# Side-chain swaps in a minibinder against a Paenibacillus LytTr protein

A phenylalanine on a strand marks the binding site of this target, a LytTr DNA-binding domain-containing protein from Paenibacillus. The site also includes several isoleucines and a loop bearing an arginine.

Target sequence: MKSIKIIGVKAFDRTGGIDDFVEFDLVKDVNFIYLFSPTEHSSKVPAYHTSQGTLLAISALKDVSIAYKQYGFEAYDKSNVINKRKVKELKEDSYGTKVIFIDGSSVYVRKKLIK

Starting minibinder, 94 residues: DLKIFVSEFEGKKYRILVGKIGDVYELDLKVFDPKEGARVYYSVVVKVNKDGSLTVKYNVLKIDKDDNVLSLKPEKLTPDELEFVLSLIAKYDN

Here is the predicted structure of the unmutated complex.
Amino acid sequence: MKSIKIIGVKAFDRTGGIDDFVEFDLVKDVNFIYLFSPTEHSSKVPAYHTSQGTLLAISALKDVSIAYKQYGFEAYDKSNVINKRKVKELKEDSYGTKVIFIDGSSVYVRKKLIK
Amino acid sequence: DLKIFVSEFEGKKYRILVGKIGDVYELDLKVFDPKEGARVYYSVVVKVNKDGSLTVKYNVLKIDKDDNVLSLKPEKLTPDELEFVLSLIAKYDN
Repeated sequence: MKSIKIIGVKAFDRTGGIDDFVEFDLVKDVNFIYLFSPTEHSSKVPAYHTSQGTLLAISALKDVSIAYKQYGFEAYDKSNVINKRKVKELKEDSYGTKVIFIDGSSVYVRKKLIK
Repeated sequence: DLKIFVSEFEGKKYRILVGKIGDVYELDLKVFDPKEGARVYYSVVVKVNKDGSLTVKYNVLKIDKDDNVLSLKPEKLTPDELEFVLSLIAKYDN
């Protein structure tokens, strides 16, 4: 299995130094990438959802989706880019899909072809 | 693999993280901006296309002391900034 090291920014507890950047594995550590609001009043920012927490991305969600498609990531809606290798189960309903990951976490996405 | 470079640009020293995934380089650095009272995170992503051309994405993330994201905006590198970025990529490869 290939290790793909990438960089994110701590969502919380930043010191203002270089350790605000965190190295982690894209394919092994990330369940999905989503639009995240750290606080109630914050602008949304793309973020990596991992088993150990959320790390901010410094790229538009569209750019991340394109760049990581070759590594098994796919946009399931406008707000969520799913690591298909980590999906355990999909539970569909009439309005969308609950995506359940191997680690038990989940995210709800709207179907791409909702009409 | 990540590498850290301490490099000077326009009279200031920066500590820059440089990584590579396939044909894509990412250069990240953090600066405190006292004018805005904010932490500023710069990220430059450079993809080397098959035809030898470059695709460059430059994003600036600003976060205040209370963890509010103030902005995430695309920006354009100046010619001098691009030359600096390419010099770091060259160092990464050597």

All structures and effects on binding here are computed, so they are plausible estimates rather than measurements. Each design is built on the best one so far, called the parent, and compared with it. Swaps are always in the binder.

## 1. Leu29 to Asn

Swapping Leu29 to Asn, on the binder's third strand, is computed to be favorable. The starting design has no reliably predicted placement on the target, whereas this one settles with Asn29 just grazing target Phe21. So light a contact does not explain the gain. This design becomes the parent.

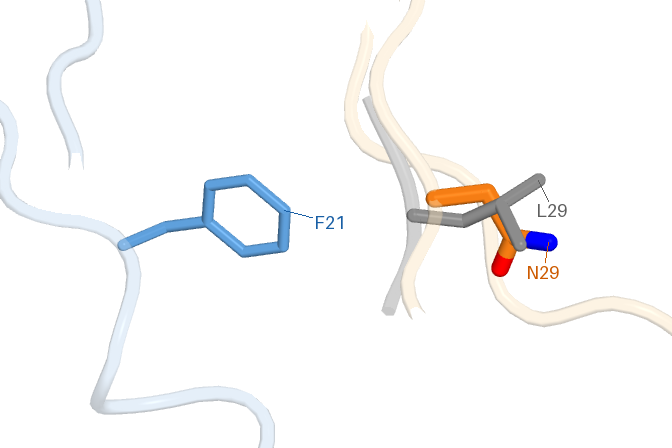
Leu29 to Asn beside target Phe21, with the old side chain in gray, the new one in orange and the target in blue. Each close-up shows one of several predicted models, with close polar atoms joined by dashes; a bond that most other predictions lack is treated as absent in the text.

## 2. Ile63 to Asp

With Ile63 changed to Asp on the fifth strand, the design ranks far worse. Ile63 lies against target Arg14, and after the swap the binder's placement becomes uncertain. An acid might seem a natural partner for arginine, but this position probably needs nonpolar contact with the arginine's long side chain. Ile63 stays.

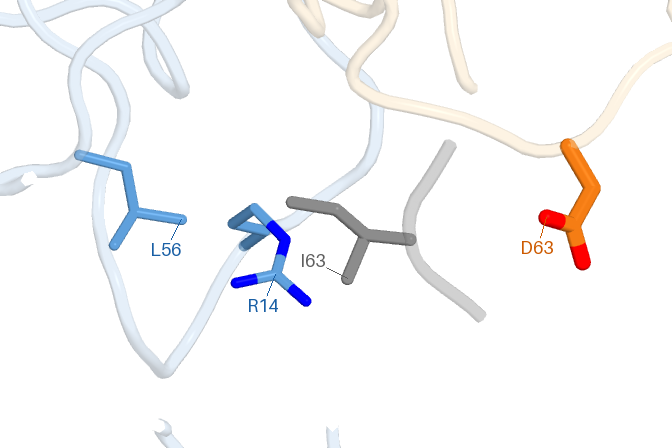
Ile63 to Asp, overlaid on the parent's pose, with target Arg14 and Leu56.

## 3. Asp67 to Ser

Changing Asp67 to Ser, in a binder loop, leaves predicted affinity far lower. Asp67 rests against target Phe12 and forms a salt bridge with target Arg14, while the serine design finds no dependable binding arrangement. A neutral hydroxyl cannot replace the charge pairing, which may account for the loss. The parent keeps Asp67.

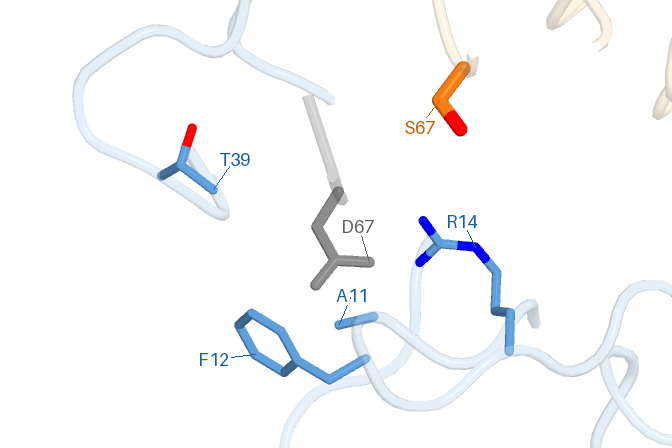
Asp67 to Ser, overlaid on the parent's pose, near target Phe12, Arg14 and Thr39.

## 4. Leu17 to Arg

Leu17 to Arg, on the second strand, comes out far behind in the prediction. The leucine nestles against a hydrophobic patch formed by target Ile7, Ile18 and Phe21. With arginine there, the binder cannot be placed with confidence, probably because the patch offers nothing to compensate for burying a charge. The swap is dropped.

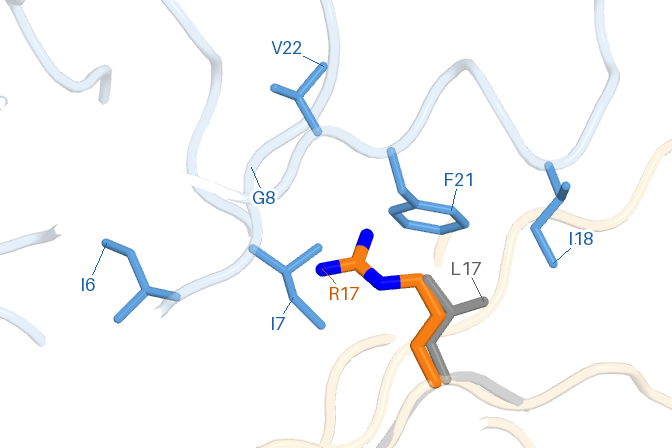
Leu17 to Arg, overlaid on the parent's pose, near target Ile7, Ile18 and Phe21.

## 5. Leu2 to Lys and Asp67 to Gly

Together, the loop swaps Leu2 to Lys and Asp67 to Gly are computed to be strongly unfavorable. In the parent, Leu2 contacts target Ile7 and Glu23, and Asp67 engages target Phe12 and Arg14. The new design yields no trustworthy complex. Losing the salt bridge may be enough, as design 3 suggests, but the lysine's share cannot be separated. Neither swap is kept.

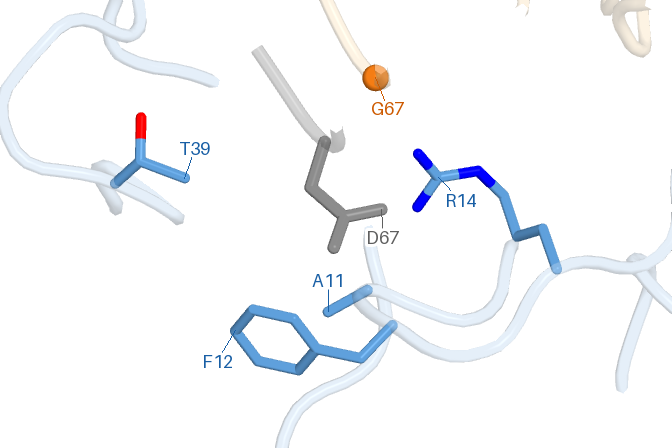
Asp67 to Gly, overlaid on the parent's pose, near target Phe12, Arg14 and Thr39.

## 6. Asp28 to Phe

Changing Asp28 to Phe, on the third strand, leaves predicted affinity far higher. The aspartate meets only target Phe21, whereas the phenylalanine also reaches target Ile7 and Ile58. The likely benefit is twofold: a charge leaves a greasy surface, and a broad ring covers more of that surface. This design becomes the parent.

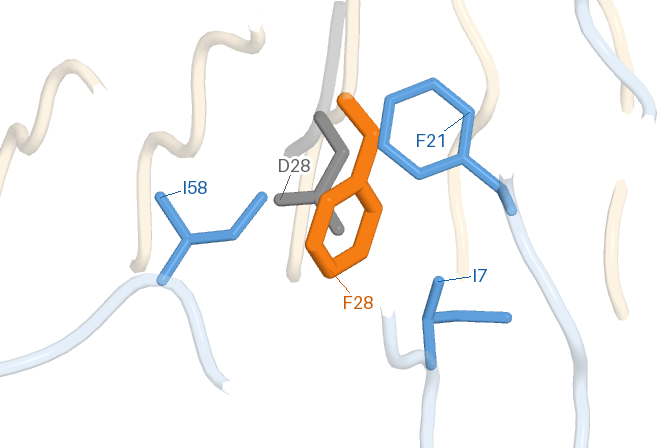
Asp28 to Phe with target Ile7, Phe21 and Ile58.

## 7. Arg39 to Asn

With Arg39 changed to Asn on the fourth strand, the design ranks about level with the parent. Arg39 hydrogen-bonds to the backbone of target Thr15 and lies against target Gly16, which the shorter asparagine only skims. Binder Asn68 also loses contact with target Ser42. These loop contacts apparently contribute little, and the parent keeps Arg39.

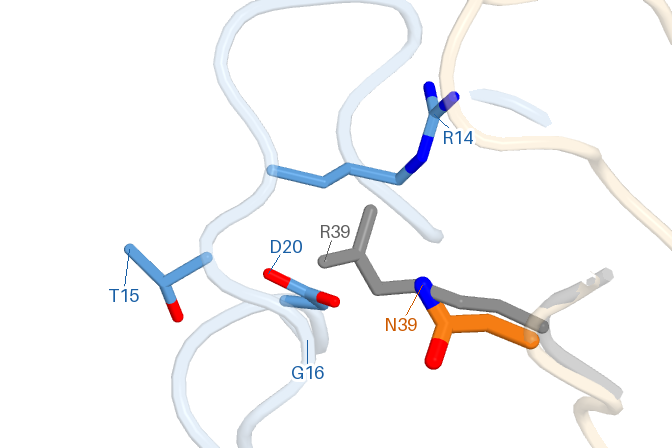
Arg39 to Asn with target Arg14, Thr15, Gly16 and Asp20.

## 8. Leu61 to Tyr and Asp64 to Gln

Pairing Leu61 to Tyr on the fifth strand with Asp64 to Gln in a loop gives a design that ranks far worse. Leu61 sits against target Ile58, while Asp64 merely brushes target Arg14. After the swaps, no convincing binding mode remains. Tyrosine may be too bulky for the leucine's space, but neither swap is tested alone. Both are dropped.

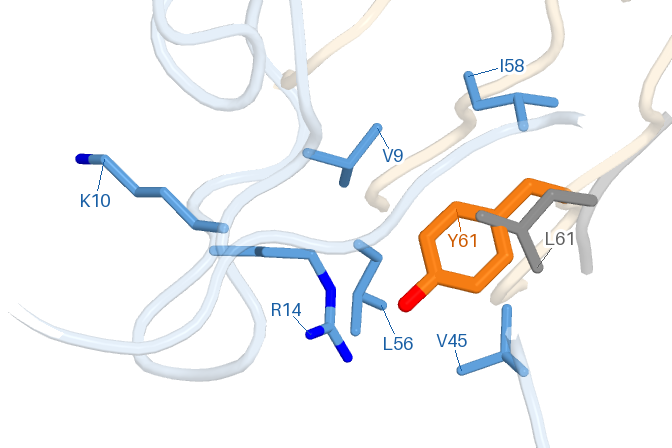
Leu61 to Tyr, overlaid on the parent's pose, near target Val9, Val45, Leu56 and Ile58.

## 9. Leu17 to Ile and Ser43 to Lys

Leu17 to Ile and Ser43 to Lys, on the second and fourth strands, together come out ahead in the prediction. In this parent Leu17 contacts target Ile18 and Phe21, and isoleucine adds target Ile7. Lys43 keeps the serine's contact with target Ile58 and gains a hydrogen bond to target Ser59. Binder Leu61 also picks up target Leu56.

Isoleucine's branched shape suits strands, and lysine's length lets it reach a polar partner, so either could contribute. Both pass into the new parent.

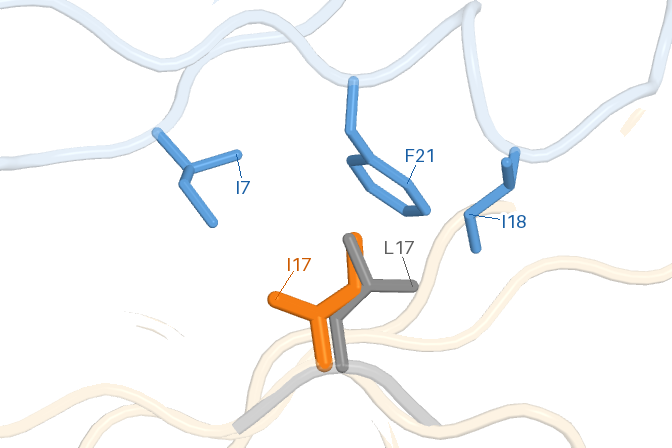
Leu17 to Ile with target Ile7, Ile18 and Phe21.

## 10. Gly19 to Met

Swapping Gly19 to Met, on the second strand, is computed to be favorable. Glycine makes no consistent contact with the target, while methionine lies along a target strand at Lys5, Ile6 and Ile7. Elsewhere, binder Lys57 comes into contact with target Asp63. The side chain probably fills space that glycine leaves empty. Met19 is carried forward.

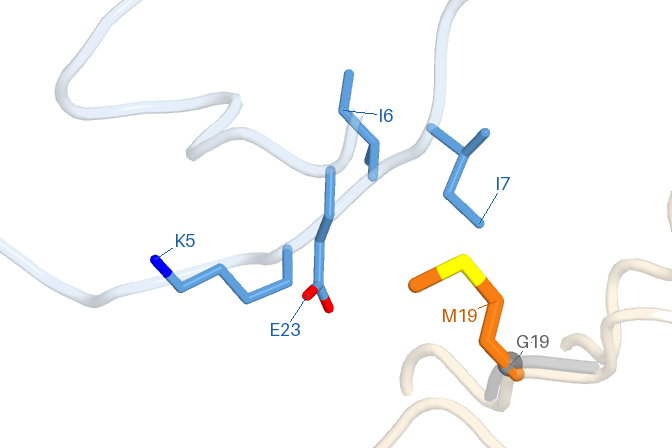
Gly19 to Met with target Lys5, Ile6, Ile7 and Glu23.

## 11. Ile17 to Phe

When Ile17 is swapped to Phe, predicted affinity is lower. In the current parent, Ile17 touches target Ile18 and Phe21. The ring adds target Ile7, but binder Ile4 loses target Ile18, and binder Arg39 loses its hydrogen bond to the backbone of target Arg14. The extra bulk may nudge other side chains out of register. Ile17 stays.

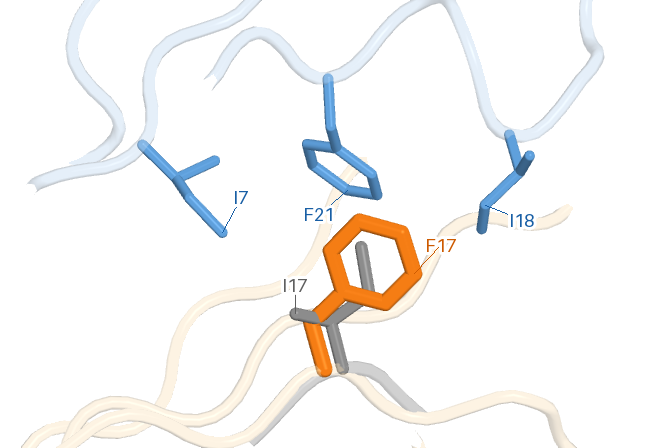
Ile17 to Phe with target Ile7, Ile18 and Phe21.

## 12. Tyr41 to Glu

Tyr41 to Glu, on the fourth strand, comes out far behind in the prediction. The tyrosine fits against target Val9, Arg14, Asp20 and Phe21 and hydrogen-bonds to Asp20, whereas glutamate holds no lasting contact. Binder Lys30 trades its packing and backbone hydrogen bond at target Gly16 for a salt bridge with target Asp20, and binder Arg39 lets go of the target's Arg14 backbone.

The new salt bridge seems a poor exchange for the ring's packing, and Asp20 may also repel the glutamate. The parent keeps Tyr41.

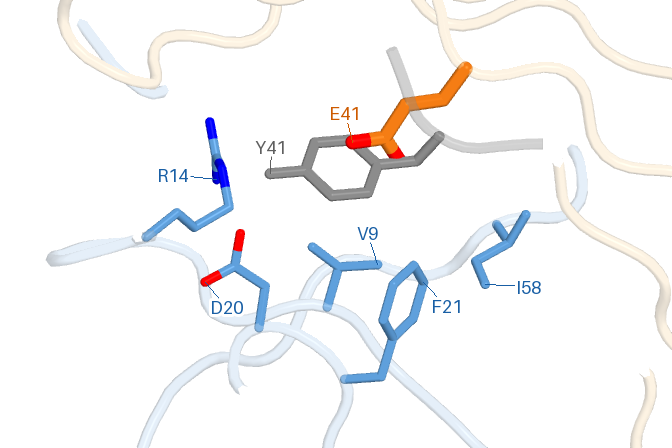
Tyr41 to Glu with target Val9, Arg14, Asp20 and Phe21.

## 13. Ile63 to Asp

Ile63 to Asp, now made on the current parent, ranks far worse. As in design 2, the isoleucine leans on target Arg14, and the aspartate design has no well-defined position on the target. The contacts gained since then apparently cannot cover for this loss. Ile63 is retained.

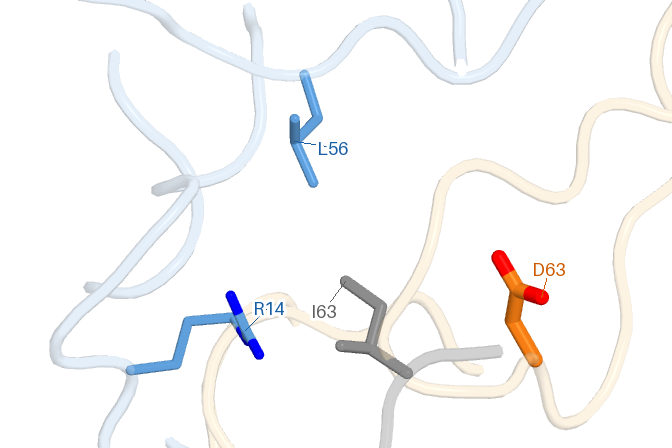
Ile63 to Asp, overlaid on the current parent's pose, with target Arg14 and Leu56.

## 14. Met19 to Gln

Swapping Met19 to Gln is computed to be roughly neutral. Methionine runs along target Lys5, Ile6 and Ile7. Glutamine keeps the Ile7 contact and hydrogen-bonds to target Glu23 and the backbone of target Lys5. Polar bonds appear to make up for the lost packing, so reach may matter more here than hydrophobicity. Met19 stays.

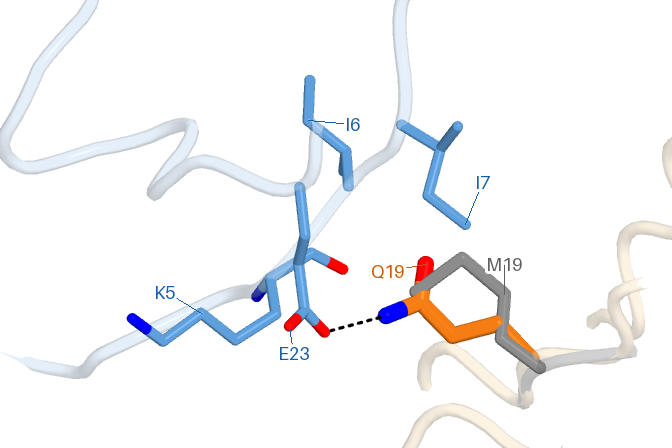
Met19 to Gln with target Lys5, Ile6, Ile7 and Glu23.

## 15. Leu2 to Phe and Asp66 to Ser

The loop swaps Leu2 to Phe and Asp66 to Ser leave predicted affinity about the same. Phe2 makes fuller contact with target Ile7 and Glu23, which Leu2 only grazes in this parent. Binder residue 66 skims target Thr39 either way. Both positions look peripheral, although opposing effects could be cancelling. Neither swap is kept.

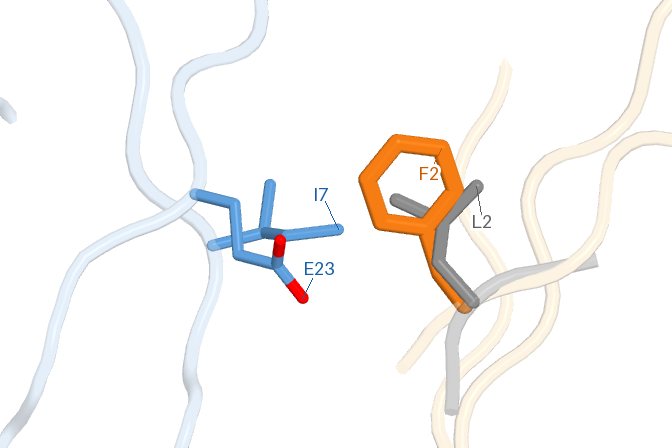
Leu2 to Phe with target Ile7 and Glu23.

## 16. Asp67 to Leu

With Asp67 changed to Leu, the design ranks worse. The salt bridge to target Arg14 and the packing against target Phe12 give way to glancing contacts with target Arg14, Pro38 and Thr39. Like serine and glycine, leucine lacks the negative charge that this loop position seems to need. The parent keeps Asp67.

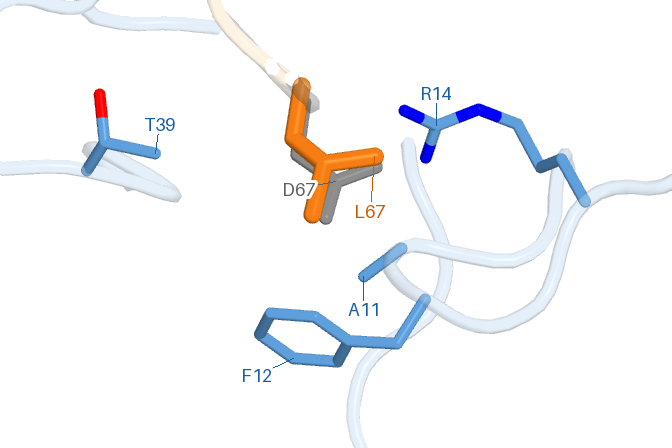
Asp67 to Leu with target Ala11, Phe12, Arg14 and Thr39.

## The best design

Design 10 is the best overall and ranks far better than the start, with a confidently predicted interface. It carries Leu17 to Ile, Gly19 to Met, Asp28 to Phe, Leu29 to Asn and Ser43 to Lys.

Final sequence: DLKIFVSEFEGKKYRIIVMKIGDVYELFNKVFDPKEGARVYYKVVVKVNKDGSLTVKYNVLKIDKDDNVLSLKPEKLTPDELEFVLSLIAKYDN

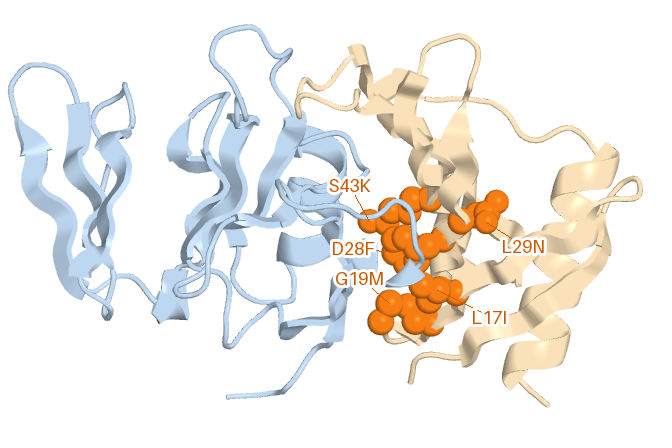
The whole final complex, with the target in pale blue, the binder in pale orange and side chains that differ from the start as orange spheres.

## What this target wants from a binder

The predictions favor strands that lay nonpolar side chains over target Phe21 and its neighbors Ile7, Ile18 and Ile58. On the binder, that means phenylalanine at 28 and a medium aliphatic residue at 17. Position 19 benefits from a long side chain, either methionine or glutamine. Asn29 is favored for unclear reasons, while the support for Lys43 and Leu61 comes only from paired swaps.

Around target Arg14, the predictions favor a mix of binder chemistries: Tyr41 for aromatic packing and a hydrogen bond to target Asp20, Ile63 for nonpolar contact, and Asp67 for a salt bridge. Binder positions 2, 39 and 66 appear more forgiving.

The changes computed to be worth avoiding are arginine or phenylalanine at 17, an acid at 28, 41 or 63, and loss of the acid at 67. Being near the target's arginine does not by itself make a negative charge favorable, since the predictions reward one at 67 and heavily penalize it at 41 and 63.